# Reading the interface between a minibinder and a putative endonuclease

The starting design was a 72-residue minibinder that rested a helix, a strand and nearby loops against its target, a putative restriction endonuclease domain-containing protein from Actinomycetota.

Target sequence, possibly one domain of the protein: MDGFGGSGSDYLEHERRQEEEGSSEMAVMAVESDQQWSYLLDTWRELDAPEGWRTEIEGGRIQLVPPPNMDHNVIAVLISRALTRRLPDDLGVFQTAGVQIARMEKLYIPDLLVAGMTGLPKEGPLDAAEALLAVEITSRSTARLDRTKKLWGYAHAPVPLYLLVDRFDEPGPTVTLYSEPSDGAYGQSVRVPFGKPVELPAPFDCVLETADFPLP

Starting binder: SVEKLLGKAELREFLSDAIRALAGYTKDEAIALLAEKYGQLTEANIRDFFDKHLQPTPDKGDPIITLTIPPQ

In silico complex, binder last:
Amino acid sequence: MDGFGGSGSDYLEHERRQEEEGSSEMAVMAVESDQQWSYLLDTWRELDAPEGWRTEIEGGRIQLVPPPNMDHNVIAVLISRALTRRLPDDLGVFQTAGVQIARMEKLYIPDLLVAGMTGLPKEGPLDAAEALLAVEITSRSTARLDRTKKLWGYAHAPVPLYLLVDRFDEPGPTVTLYSEPSDGAYGQSVRVPFGKPVELPAPFDCVLETADFPLP
Amino acid sequence: SVEKLLGKAELREFLSDAIRALAGYTKDEAIALLAEKYGQLTEANIRDFFDKHLQPTPDKGDPIITLTIPPQ
């Protein structure tokens, strides 16, 4: 038990008075959150998901995400090729690498991750704040998560650049680059339809062409 | 409840079996398969566990299986 003798959603012995005990409850919640995260992370490492499925953590819950289809995979290949041409040797483009935002109880496996090649934890996940770019390519079932909760998480990490390839955006598919995170929000975004290029800033300093992205 | 009837190691094995069953079978089929494997559980126990911990999947698109991990 933490230092206050309380527990979870019923943390304090008298829930009606939680506002008056806010400072103490916040300290207890921080300690319980660290223990909860360690438990969730251990569970994540031990779960045996079906081949091709990805295990993520959102809001303290385990989410199993099904394998993507081939249109999704083609987009990932095209982006990976574009990124790789411009990266210095000490940066890598990773697939299947997990990133954590532990204080928010989040663990994601972005479709592509750009991060340094040295000092990486062998057992994962990486601290999301060590990533330079996260790329998410939506499926129908993941689109809301990618537009909202993942955007929020990456901005808080912070991950300097978040590239959202939204195959199911309206009125048609788009690519959005979010940049300049400050205080848990990206200060800039540039959104273009498929077919239009996206400029990637340093260290990439290149233009990502999207004309060949398969339409949904 | 499932988390009270199983020890911690057995609960983690159950969670792995549950996600694998839900990825390949309907909810009712997964419940039956788990009840066959875990003799100390009934279909009612497992259904109650899913009612508490399994979030609904969308009607359209690829399914996402979301499970709340019991504390401790």

The binder's first helix lay along target residues T43 to W53. Its second strand paired with a target strand through backbone hydrogen bonds to I62 and L64, and the following loop set binder I69 against a target helix.

All structures and binding effects here came from computer modelling, not from measurement. Each mutant was made from, and compared with, the best design so far, called the template.

## 1. S16M

Binder S16, in the first helix, touched target D48 and hydrogen-bonded to its backbone. Methionine was predicted to impair binding severely. The mutant had no reliable placement on the target, plausibly because methionine lacks the hydroxyl and needs more room.

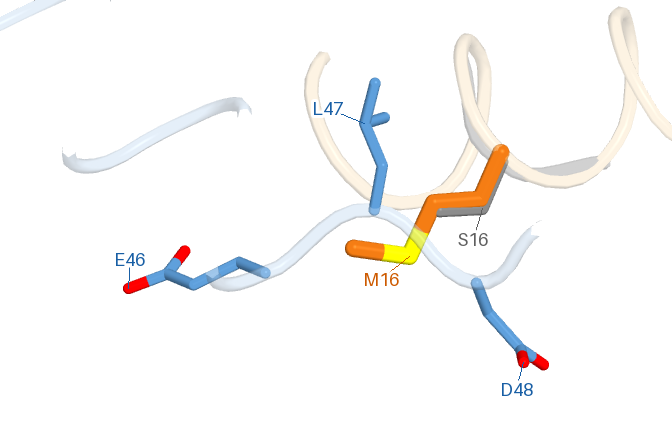
S16M is laid onto the template's pose near target E46, L47 and D48, with the old side chain gray, the new one orange and target residues blue. Only one of the repeated predictions is pictured each time, with dashes for its possible hydrogen bonds; the text goes by what most predictions agree on, which may be fewer bonds.

## 2. L67P

In the binder's second strand, L67 shared a backbone hydrogen bond with target I62. This change was predicted to be very harmful, and the complex became uncertain. Proline has no backbone NH and restricts the chain's shape, so it probably disrupted the strand pairing.

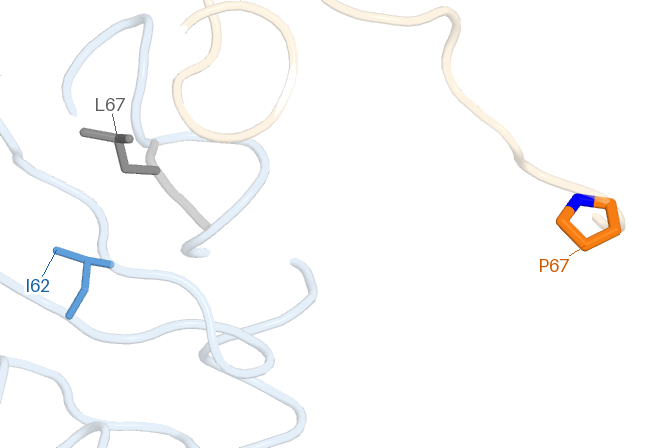
L67P is overlaid on the template's pose beside target I62.

## 3. I19Y+A23M

On the binder's helix, I19 touched target L47 and L64, while A23 met target W53. The pair was expected to reduce affinity. No dependable contacts emerged. Larger side chains may have crowded the helix away from the target, though either change could have been responsible.

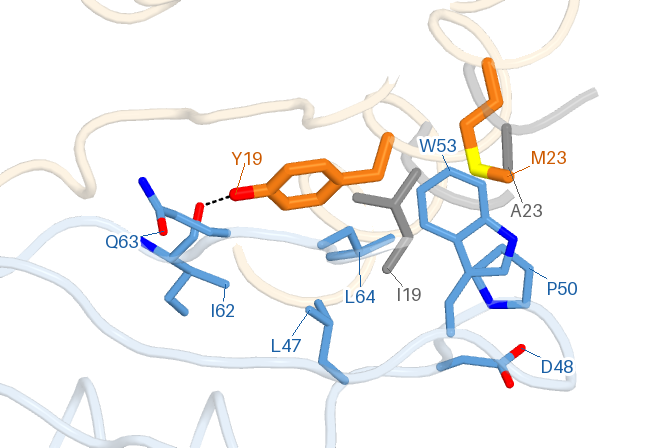
I19Y+A23M appears among target residues including L47, P50, W53 and L64.

## 4. R20M+Q55L

Binder R20 formed a salt bridge with target D48, hydrogen-bonded to the backbone of D48 and A49, and touched P50. Q55, in the binder's first strand, only grazed target R61. Together the changes were predicted to be harmless but offered no gain, so the template stayed. M20 still lay against target D48, A49 and P50, and L55 remained marginal. Nonpolar contact may have made up for the lost polar bonds.

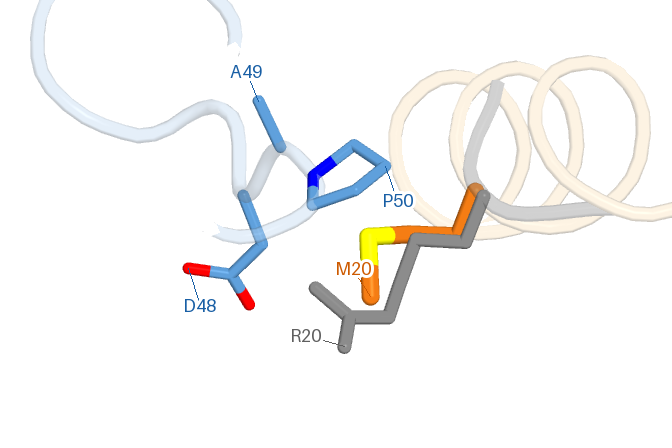
R20M is shown with target D48, A49 and P50.

## 5. L67F

Binder L67 was linked to target I62 through its backbone. Phenylalanine was expected to leave affinity about the same, and was not kept. The hydrogen bond persisted, suggesting that the strand pairing could accommodate a large aromatic side chain.

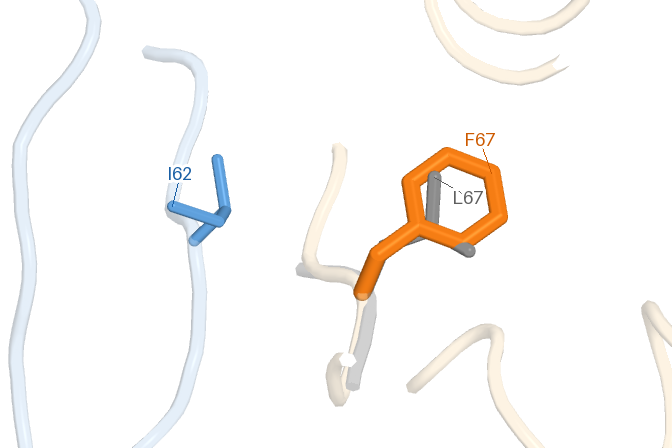
L67F is shown beside target I62.

## 6. I65S

Binder I65, in the second strand, leaned on target W53 and paired its backbone with target L64. Serine was predicted to be harmful, leaving no trustworthy bound arrangement. A small polar group would cover tryptophan poorly, and serine also favors strands less than isoleucine does.

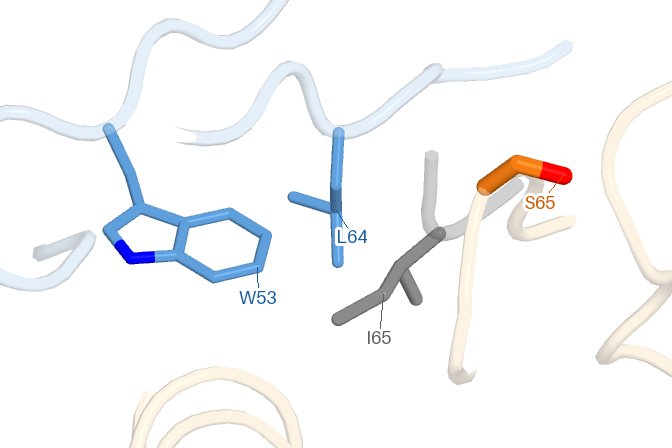
I65S appears with target W53 and L64.

## 7. I19V

Binder I19 reached from the helix to target L47 and L64. Shortening it by one carbon was predicted to improve binding, and this mutant became the template. V19 still touched target L64, but no longer L47. The smaller side chain may have let the helix settle more comfortably, although its own contacts did not explain the gain.

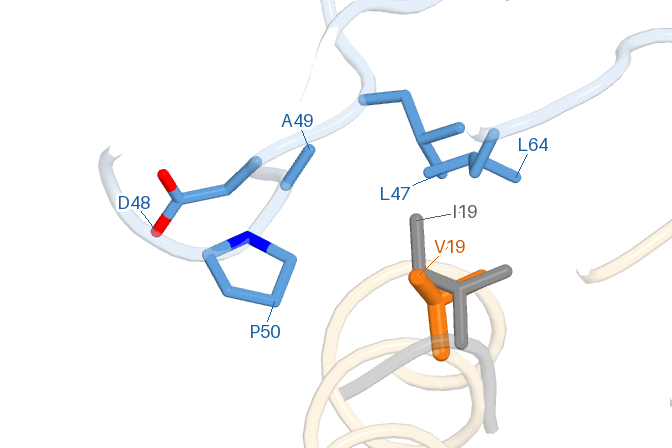
I19V is shown among target L47, D48, A49, P50 and L64.

## 8. L67V

In the new template, binder L67 rested against target I62 as well as bonding to its backbone. Valine was expected to reduce affinity. The hydrogen bond survived but the packing did not, and binder I65 stopped packing against target L64. Valine, short and branched close to the backbone, probably fitted the paired strands less snugly.

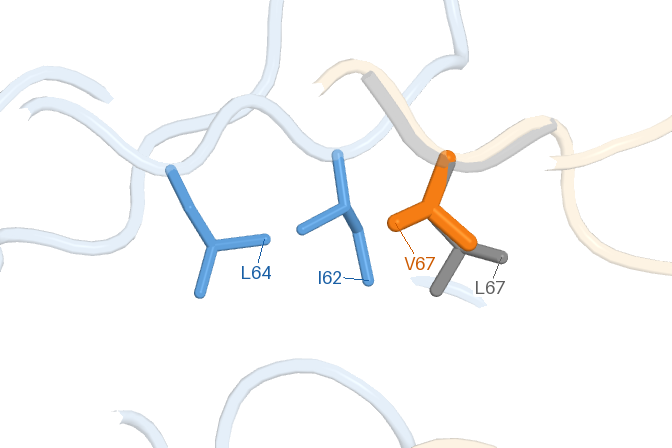
L67V appears next to target I62 and L64.

## 9. D59E+L67F

Binder D59 touched target S141 from a loop, and binder L67 lay against target I62. The combination was predicted to impair binding. E59 made no lasting contact, and F67 kept only the backbone bond. Elsewhere, binder T66 gained target Q63, while binder I69 lost target T43. The earlier neutrality of L67F cast suspicion on D59E, but that comparison used a different template.

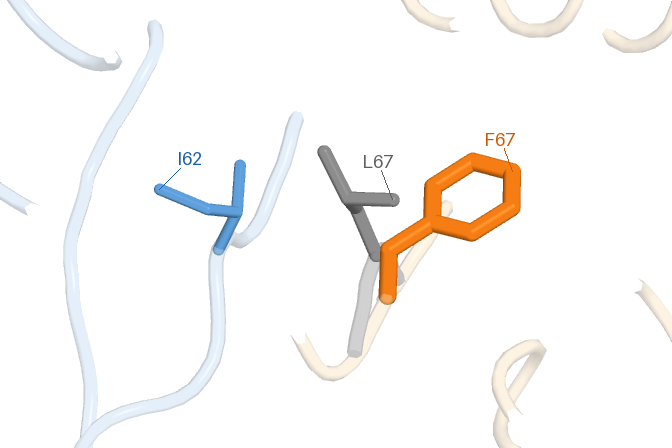
The L67F change is drawn with target I62.

## 10. S16T

Binder S16 still hydrogen-bonded to the backbone of target D48. Threonine, which adds a methyl group, was predicted to be very harmful. T16 touched D48 without the hydrogen bond, binder I69 lost target T43, and binder I64 picked up target T142. Having a hydroxyl was apparently not enough: the extra bulk may have kept it from pointing at its partner.

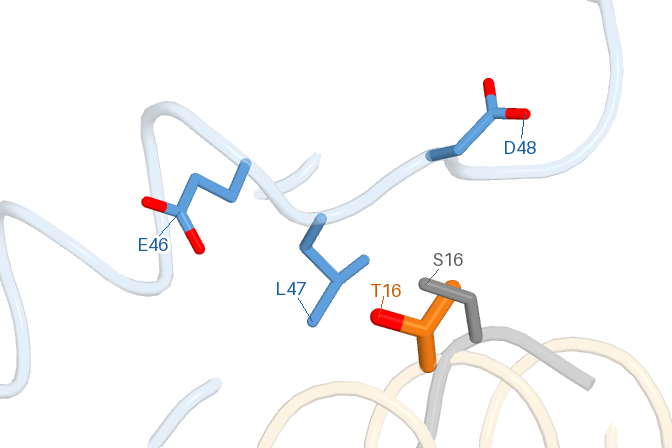
S16T is shown against target E46, L47 and D48.

## 11. S16F+A23F

Binder S16 sat against target D48, and binder A23 against target P50 and W53. Phenylalanine at both sites was expected to reduce affinity sharply. The binder could not be placed with confidence. The result fitted the other replacements of S16, although the share due to A23F was unknown.

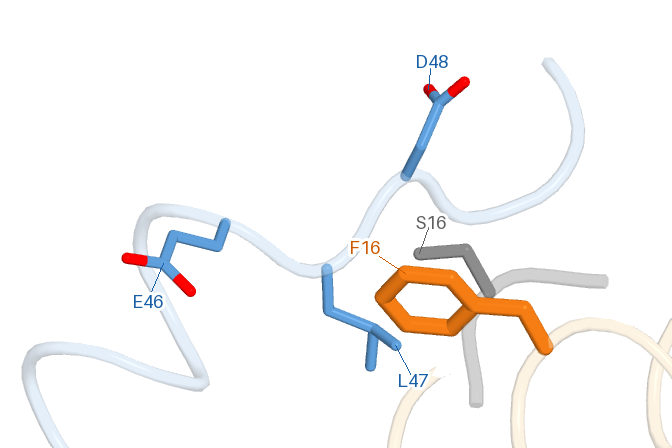
S16F appears near target E46, L47 and D48.

## 12. T66V

Binder T66, in the second strand, contacted target R61. Valine was predicted to be harmless, with no advantage, and was not carried forward. V66 still met R61, though binder L67 lost its packing with target I62. Threonine and valine have similar shapes, so the hydroxyl here probably mattered little.

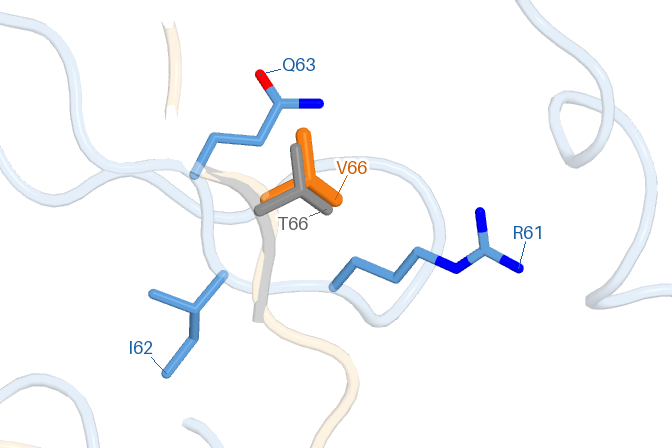
T66V is shown alongside target R61, I62 and Q63.

## 13. V19A

Binder V19 touched target L64. Trimming it to alanine was predicted to impair binding. A19 still reached L64, and binder R12 gained a salt bridge to target D42, while binder S16 and T66 gained target L47 and Q63, respectively. However, binder L67 and I69 lost their respective packing with target I62 and T43. Too little bulk may have shifted the binder, with valine offering a better intermediate size.

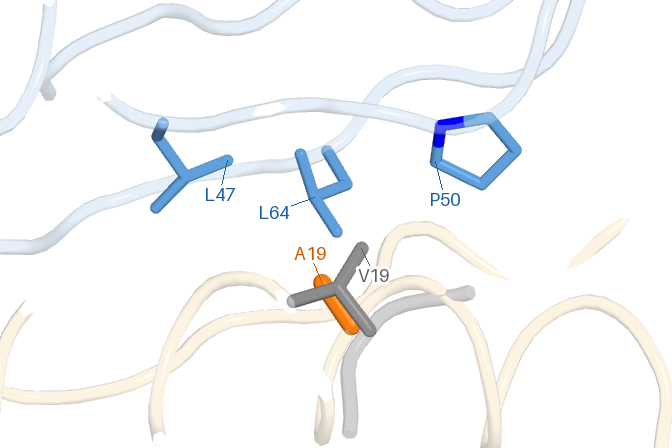
V19A appears with target L47, P50 and L64.

## 14. D59R+I65V

Binder D59 met target S141, while binder I65 nestled against target W53 and L64. This mutant was predicted to impair binding greatly, and it gave no reliable complex. Reversing the loop's charge, reducing the strand's hydrophobic contact, or both could have been the cause.

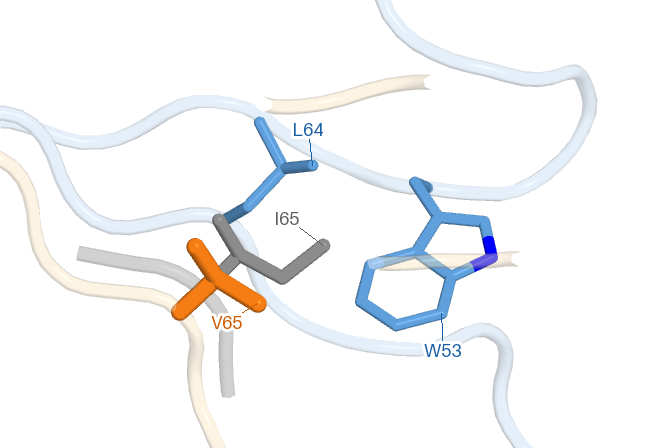
I65V is drawn beside target W53 and L64.

## 15. V19R+I69Y

Binder V19 contacted target L64, and binder I69 sat among target Y39, L40, T43 and I62. The changes were expected to reduce affinity substantially. The bound position was unresolved. A long charged residue and a large ring each entered a mostly hydrophobic site, and either might have fitted badly.

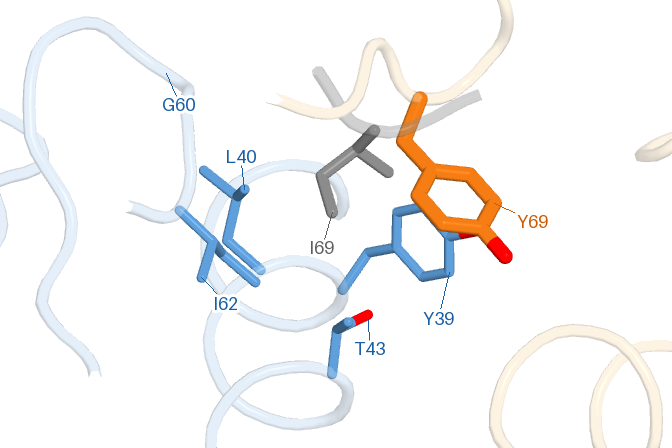
I69Y is laid onto the template's pose among target Y39, L40, T43, G60 and I62.

## 16. I69L

Binder I69 occupied the patch formed by target Y39, L40, T43 and I62. Its isomer leucine was predicted to improve binding greatly, and the mutant became the template. L69 touched the same residues, so new partners could not explain the gain. Moving the branch farther from the backbone may have given a closer fit.

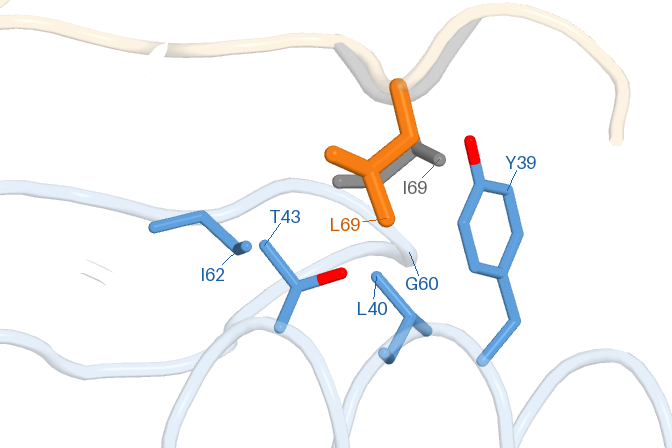
I69L is shown among target Y39, L40, T43, G60 and I62.

## 17. R20K+P56K

Binder R20 engaged target D48, A49 and P50, whereas P56, in the binder's first strand, had no stable target contact. The pair was expected to enhance affinity, and both changes entered the template. K20 lay against the same residues and kept the D48 salt bridge, without the backbone hydrogen bonds. K56 found no steady partner. Lysine may have fitted position 20 better, or removing proline may have helped the strand; neither change was tested alone.

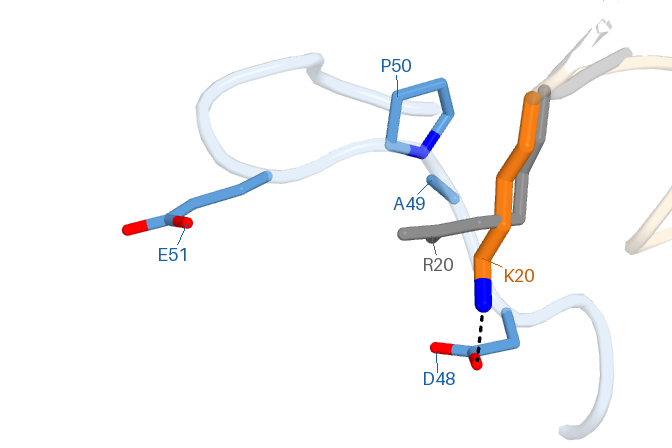
R20K appears with target D48, A49, P50 and E51.

## 18. R12E+I64L

Binder R12, in the helix, formed a salt bridge with target E46, and binder I64, in the second strand, touched target S141. Changing both was predicted to be harmful. E12 put a negative charge near target E46, while binder L64 kept target S141 and added target V65. Repulsion was the likelier cause, though the two effects were not separated.

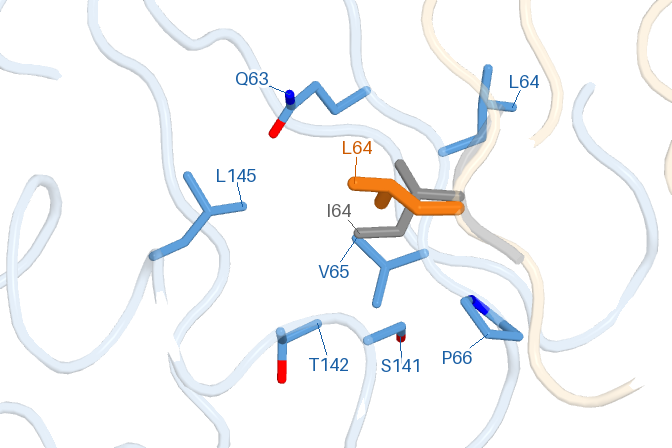
I64L is shown near target residues including V65, P66, S141 and T142.

## The best design and what the target favors

The best design was mutant 17, carrying I19V+R20K+P56K+I69L. It was predicted to bind far better than the start, with a confidently modelled interface in which binder P70 and Q72 also contacted target Y39.

Final binder: SVEKLLGKAELREFLSDAVKALAGYTKDEAIALLAEKYGQLTEANIRDFFDKHLQKTPDKGDPIITLTLPPQ

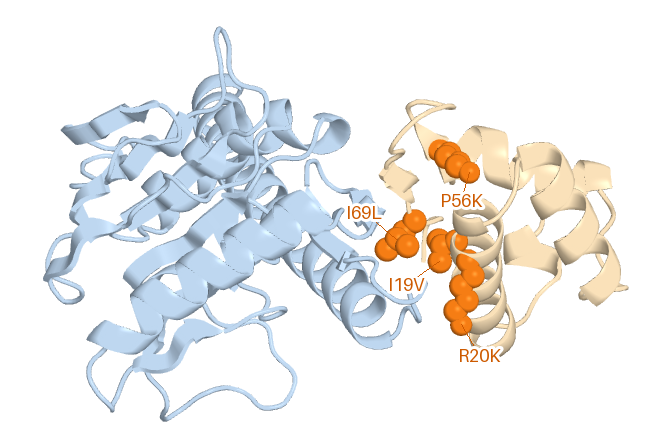
The final complex shows the target in pale blue and the binder in pale orange, with side chains that differ from the start as orange spheres.

On the binder's helix, the predictions favor serine at 16 to bond with the backbone of target D48, and valine at 19 against target L64. Less directly, paired changes support a positive residue at 12 facing target E46, a small one at 23 beside target W53, and a long one such as lysine at 20, where charge may be dispensable.

Along the binder's second strand and following loop, they favor intact backbone pairing with target I62 and L64, isoleucine at 65 against target W53, leucine at 67, and especially leucine at 69 among target Y39, L40, T43 and I62. Binder position 66 accepts threonine or valine.

The predictions argue against anything larger than serine at binder position 16, alanine at 19, serine at 65, and proline or valine at 67. Bulky residues at 19, 23 and 69, a negative charge at 12 and replacements of D59 also look risky, though they appeared only alongside other changes.